Researcher: The target is a DUF2750 domain-containing protein from Micromonospora, possibly just one domain of it: MTVSAAHSAAFRSEAPAAGRVWTLLENDGSYIAPHKPDGSRAMPFWSLRSRAQRVVEQVPAYNGLEIVSMPFDQWLRDFVPWLAEQGVLIGVNWSGERATGYDVSPQDMLGWFTGLEGSSSPTAAID

The starting design is an 83-residue minibinder: SEVEELYEELLRAYRLLAEHSDFKEEFRAMARELEAAGPDEEAVKEAKKKLNRLINERPPGIMRKMHRLLKENGVDVGEFFIN

In silico complex, binder last:
């Protein structure tokens, strides 16, 4: 299992359990969403504050940026679909001195959690 | 200029968002403060930061509605919410 795969698996278990996700603000209050060489852009999210803190400390470009968070359920229900509208990918638990990791489409992220209702029980209409 | 363009877009954003009842006085106050300062580079930077903070402290559903309102009314401040 690669480091990126392990961090992606950790996100899947940790974020619902923590009830929150973490990201970074630029100094002007905007969310970070760096462009990649292939022209896509991704907004990073961490499943634990300590994961974001390590990246802020290790990555010069992110040094001093503010760590902020939002509730996991609201993030999945409202923020992730908003990222789909913006054409922005989701960076999953980026790590290391270069802040690398998997980037996942908002559509795939919703599928990780079996839609917004599927995390704890199926709907009666489906059954 | 770029500063004047952002100044005008921020004022349009504040005024449009002020029509939303939950934050009316906050956005009106921000618009008055920015108008009093004029298209000054530091005032515009501070106003952008205040707007981003107010929106980013809201629940994501409210934030999403605010962004949709701006977009639907042709107020293009998109680069300053995600950068």
């Amino acid at each position: 299992m690669t480091v990126s795969a392990a961090h992606s698996a950790a996100f899947r278990s940790e974020a619902p359990a923590a009830g929150r996700v973490w990201t970074l603000l630029e100094n002007d209050g905007s969310y970070i969403a760096p462009h990649k060489p292939d022209g896509s852009r991704a907004m990073p999210f961490w499943s634990l504050r300590s994961r974001a803190q390590r990246v802020v400390e290790q990555v010069p470009a992110y040094n001093g940026l503010e760590i902020v968070s939002m509730p996991f359920d609201q993030w999945l229900r409202d923020f992730v679909p908003w990222l789909a509208e913006q054409g922005v990918l989701i960076g999953v638990n980026w790590s290391g001195e270069r802040a690398t990791g998997y980037d996942v489409s908002p559509q795939d992220m919703l599928g990780w959690f079996t839609g917004l209702e599927g995390s704890s029980s199926p709907t009666a209409a489906i059954d | 200029s770029e500063v004047e363009e952002l100044y005008e877009e921020l004022l349009r954003a504040y005024r449009l968002l002020a029509e939303h009842s939950d934050f009316k006085e906050e956005f009106r106050a921000m618009a008055r403060e920015l108008e009093a300062a004029g298209p000054d580079e530091e005032a515009v930077k501070e106003a952008k930061k205040k707007l981003n903070r107010l929106i980013n402290e809201r629940p994501p559903g409210i934030m999403r509605k605010m962004h949709r309102l701006l977009k639907e009314n042709g107020v293009d401040v998109g680069e300053f919410f995600i950068n």

What is the site like?

Modeller: The target offers a helical surface with hydrophobic Phe79 and Trp82 beside acidic Glu85, plus exposed backbone from Asp28 to Tyr31. Binder helix 4 lies on the former, while helix 3 and the C-terminal end hydrogen-bond to the latter. All structures and changes in binding here are computed, not measured.

Researcher: What does R53F do in binder helix 3?

Modeller: Predicted binding is about the same, so the starting design stays. Arg53's salt bridge to target Glu66 gives way to packing against target Leu25, Asn27, Asp28 and Gly29, perhaps an even trade.

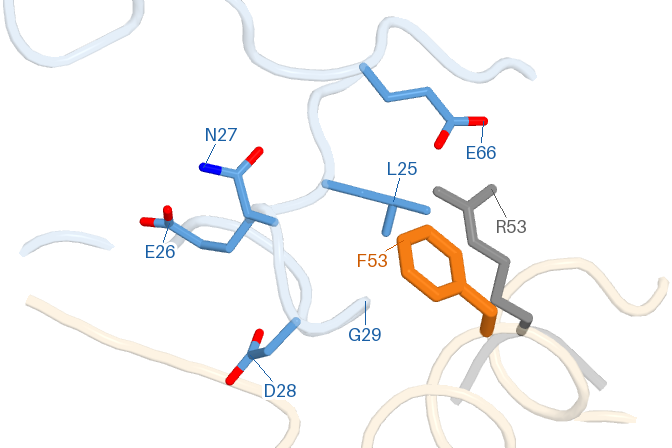
R53F near target Leu25 to Gly29 and Glu66, with the old side chain gray, the new one orange and target residues blue. Here and below, any dashes link polar atoms that lie close in one sampled model; the description keeps to bonds found in a majority of the models.

Researcher: And P60I, in helix 4?

Modeller: Predicted affinity falls. Pro60 rests against target Met70, Gln74 and Phe79, whereas the mutant cannot be placed reliably. Branched isoleucine may not fit where the compact ring does.

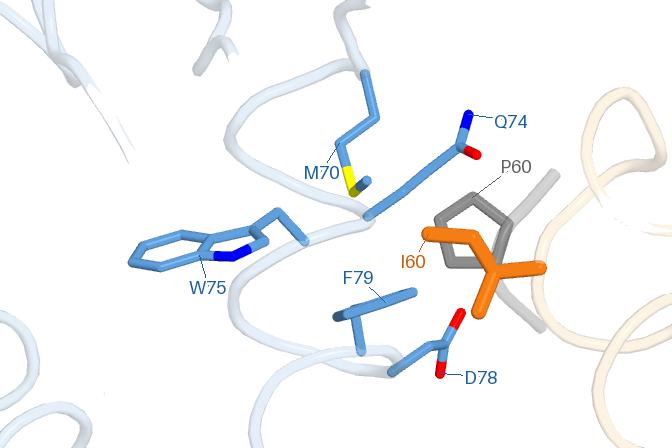
P60I with target Met70, Gln74 and Phe79.

Researcher: What about P60A together with N52Y in helix 3?

Modeller: Predicted binding is weaker. Asn52 normally hydrogen-bonds to the backbone of target Asp28, and Pro60 meets the patch around target Phe79. The mutant has no trustworthy pose, and the blame cannot be divided between the replacements.

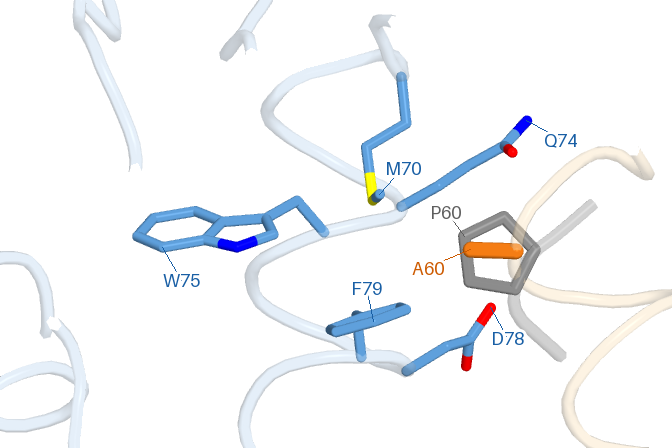
P60A beside target Met70, Gln74 and Phe79.

Researcher: How does H67S fare in helix 4?

Modeller: The modelled interface improves, making this the best design so far. Like histidine, serine lies against target Trp82, but it also hydrogen-bonds to it, plausibly because the small hydroxyl suits the indole NH. Binder Asn52 also gains contact with target Ser30.

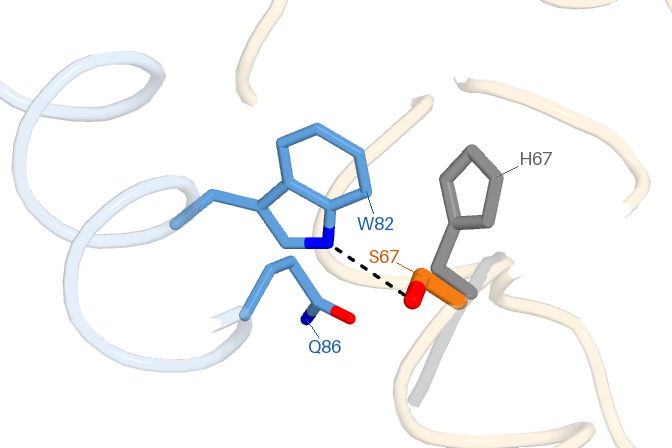
H67S with target Trp82 and Gln86.

Researcher: With Ser67 carried forward, what about R53Y plus I82R in the C-terminal loop?

Modeller: Predicted affinity falls sharply. Tyr53 touches target Gly29 instead of pairing with Glu66. Arg82 abandons isoleucine's contacts with target Ala33, Trp82 and Gln86 for Glu26 and the Tyr31 backbone. That backbone now bonds to binder residues 80 and 82 rather than 81 and 83. This slipped register may be the cost, though neither replacement is isolated.

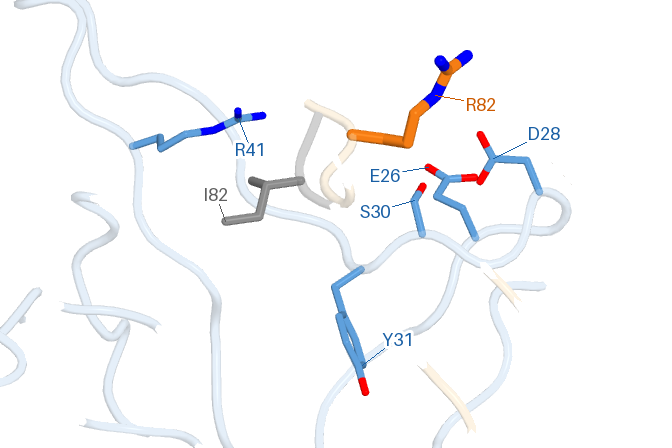
I82R near target Glu26, Tyr31 and Arg41, with the old binder laid onto the new pose.

Researcher: And N52Y with R64K in helix 4?

Modeller: Predicted binding is much weaker. Beforehand, Asn52 bonds to target Asp28's backbone, while Arg64 lies against target Trp82 and pairs with Glu85. Afterwards there is no dependable pose to show which change matters.

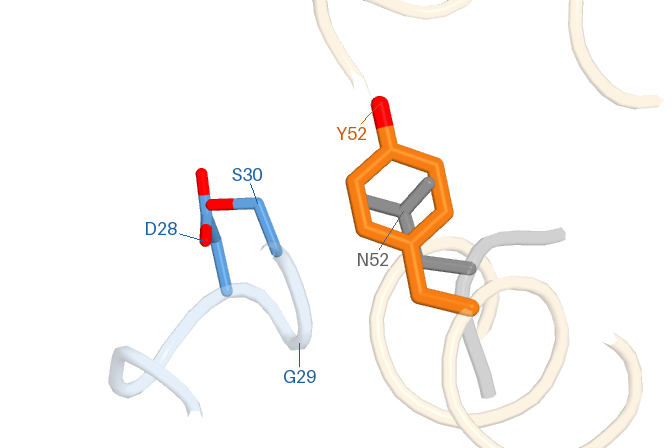
N52Y beside target Asp28, Gly29 and Ser30.

Researcher: What happens with G61S, also in helix 4?

Modeller: Predicted affinity is essentially unchanged, and glycine stays. Either residue only grazes target Asp78, so the hydroxyl seems to add little.

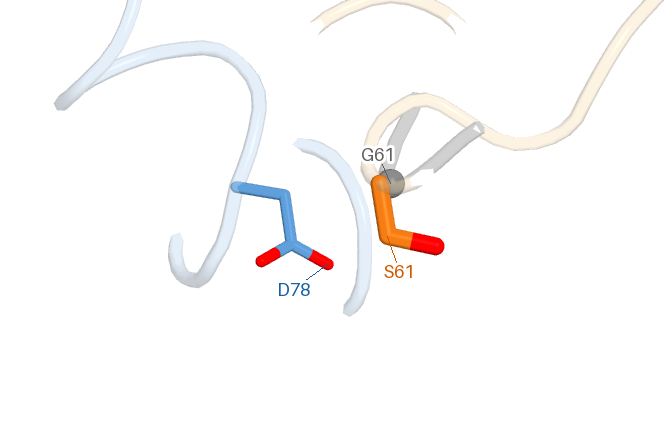
G61S with target Asp78.

Researcher: And P59V, in the loop before that helix?

Modeller: The modelled interface deteriorates. Proline brushes target Gln74, while valine has no lasting contact. Binder Asn52 switches its hydrogen bond from target Asp28 to Gly29 and loses its packing, so proline's rigidity may help position helix 3.

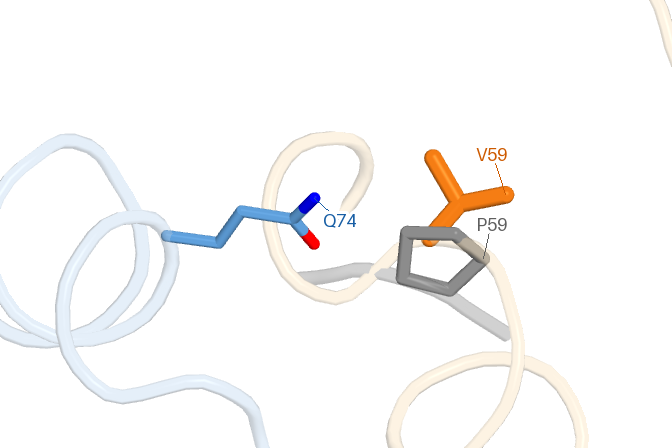
P59V near target Gln74.

Researcher: What does F81A do in helix 5?

Modeller: Predicted binding weakens. Alanine keeps the backbone bond to target Tyr31 and contact with Trp82, but probably fills less space. Elsewhere, binder Lys48 loses its salt bridge to target Asp28, and binder Ile82 leaves target Ala33.

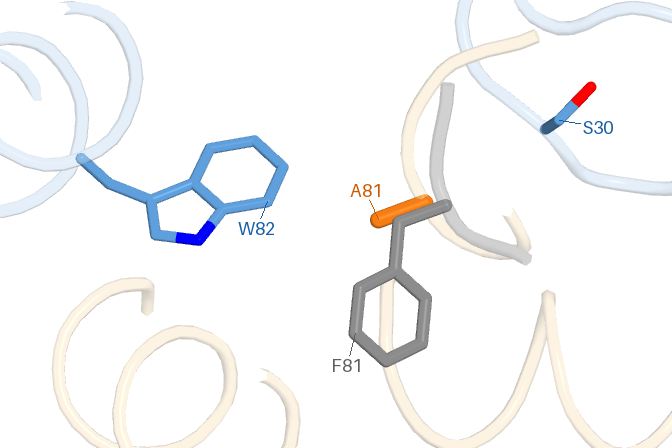
F81A with target Ser30 and Trp82.

Researcher: And F81M?

Modeller: Predicted affinity rises, and Met81 joins Ser67 in the best design so far. Its partners remain target Tyr31 and Trp82, so the contacts alone don't explain the gain. Flexible methionine may fit more snugly than phenylalanine while supplying bulk that alanine lacks.

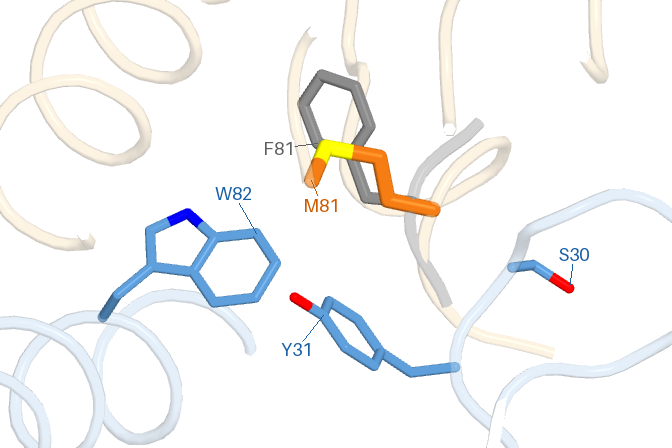
F81M with target Ser30, Tyr31 and Trp82.

Researcher: On that design, what about combining R53F and P60A?

Modeller: The modelled interface deteriorates. The binder shifts: Phe53 has no persistent partner in place of target Glu66, and Ala60 meets target Arg77 instead of Met70, Gln74 and Phe79. Binder Lys48 takes over Asn52's bond to target Asp28. Every mutant so far lacking Pro60 fares worse, which suggests that proline helps seat the binder, though alanine's own effect is not isolated.

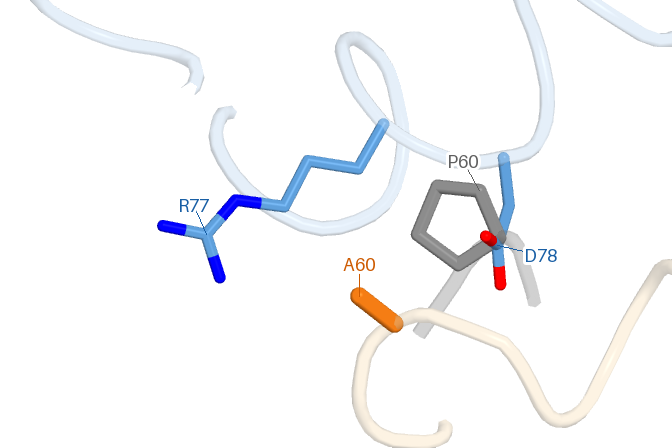
P60A near target Arg77 and Asp78, with the old binder overlaid on the new pose.

Researcher: How about F80Q in helix 5?

Modeller: Predicted affinity falls. Both residues only skim target Ser30, so direct contacts offer no explanation. Phenylalanine might support the binder's own fold.

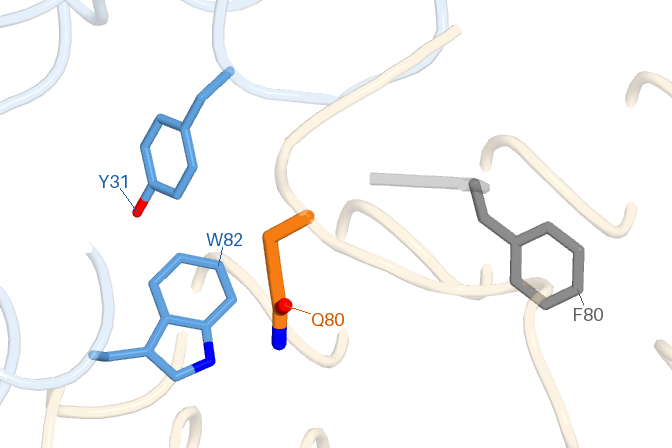
F80Q near target Tyr31 and Trp82, with the old binder overlaid on the new pose.

Researcher: And G78S, in the same helix?

Modeller: Predicted binding holds roughly steady, and the replacement is not kept. A glancing contact with target Gln86 becomes an equally faint one with target Arg41.

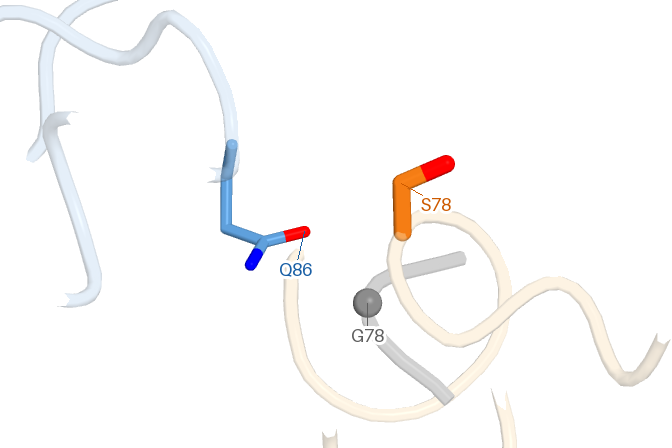
G78S beside target Gln86.

Researcher: What does R64K do alone?

Modeller: Predicted affinity falls steeply. Arginine lies against target Pro81 and Trp82 while forming a salt bridge to Glu85, and the lysine mutant finds no reliable pose. Charge alone seems insufficient, so arginine's reach and flat guanidinium probably matter. This replacement could also account for the loss when paired with N52Y.

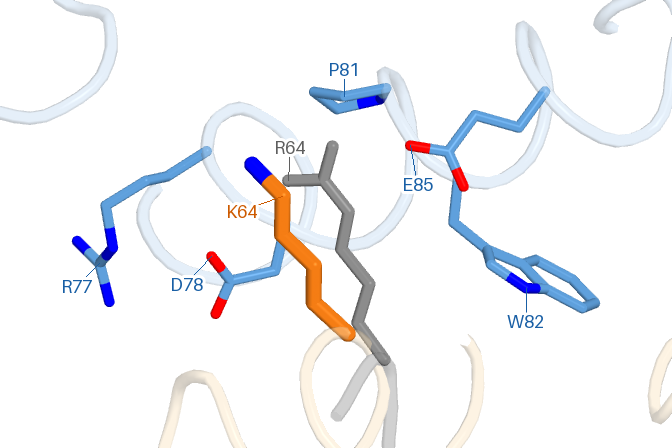
R64K with target Pro81, Trp82 and Glu85.

Researcher: And R64L?

Modeller: Predicted binding is weaker, though less drastically than with lysine. Leucine touches target Asp78 and Trp82 but cannot pair with Glu85. Binder Pro60 also loses target Phe79, and target Trp82 loses binder Met63's packing and Ser67's hydrogen bond. Hydrophobic bulk apparently does only part of arginine's job.

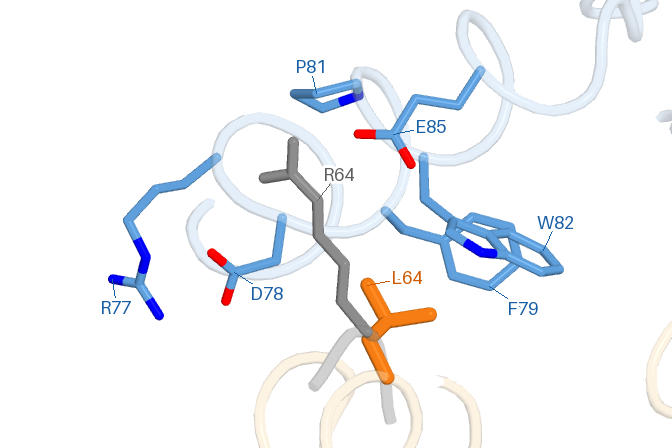
R64L among target Asp78, Phe79, Trp82 and Glu85.

Researcher: What about E57K in helix 3 with V75F in a loop?

Modeller: The modelled interface improves, and both enter the best design so far. Glu57 has no regular partner, whereas Lys57 forms a salt bridge to target Glu66. Neither Val75 nor Phe75 steadily touches the target. Reversing the charge near an acid is the likelier explanation, but the two effects cannot be separated.

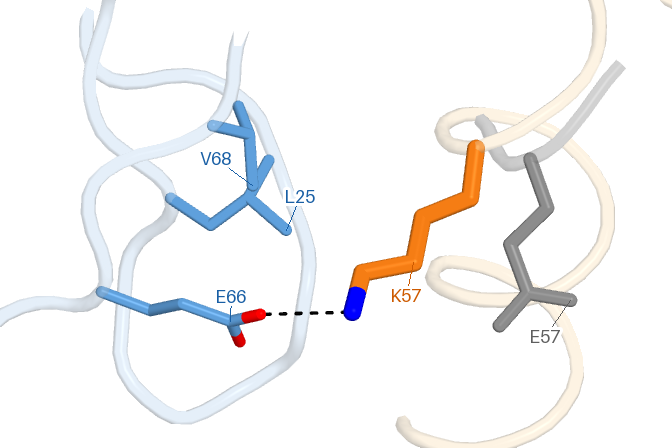
E57K with target Leu25, Glu66 and Val68.

Researcher: And adding Y14M in helix 1?

Modeller: Predicted binding is stronger, so it is kept. Neither residue has a lasting target contact, yet binder Lys57 now meets target Leu25, and binder Ile82's backbone hydrogen-bonds to target Arg41. Repacking within the binder may adjust its binding face.

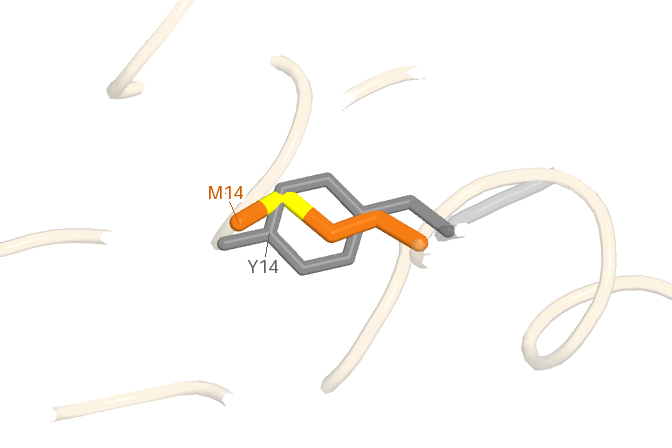
Y14M, with no target residue close enough to draw.

Researcher: Which design is best overall?

Modeller: The one carrying Y14M, E57K, H67S, V75F and F81M. Its predicted binding is far stronger than the starting design's, and its interface is modelled with confidence. Its sequence is: SEVEELYEELLRAMRLLAEHSDFKEEFRAMARELEAAGPDEEAVKEAKKKLNRLINKRPPGIMRKMSRLLKENGFDVGEFMIN

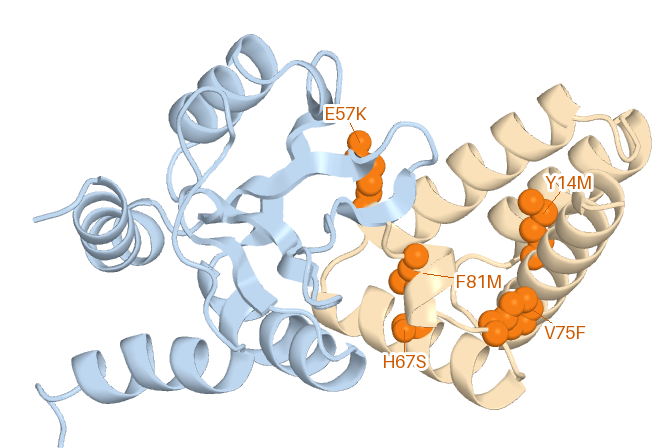
The final complex, with the target pale blue, the binder pale orange and side chains that differ from the start as orange spheres.

Researcher: So what does this target want from a binder?

Modeller: The predictions favor surrounding target Trp82 with hydrophobic Met63, Met81 and Ile82, a small hydrogen-bonding Ser67, and Arg64, which joins Arg68 in pairing with target Glu85. Compact Pro60 suits the patch at target Met70 and Phe79.

They also favor positive side chains facing the other acids: Lys48 by target Asp28, and Arg53 and Lys57 by target Glu66, although position 53 tolerates phenylalanine on its own. Binder Asn52 and Asn56 bond to the exposed target backbone, and the backbones of binder residues 81 and 83 pair with target Tyr31.

They argue against replacing Arg64, even with lysine, exchanging Pro60, shrinking position 81 to alanine or, less certainly, shifting the C-terminal backbone pairing. Binder Pro59 and Phe80 are worth keeping too, despite hardly touching the target.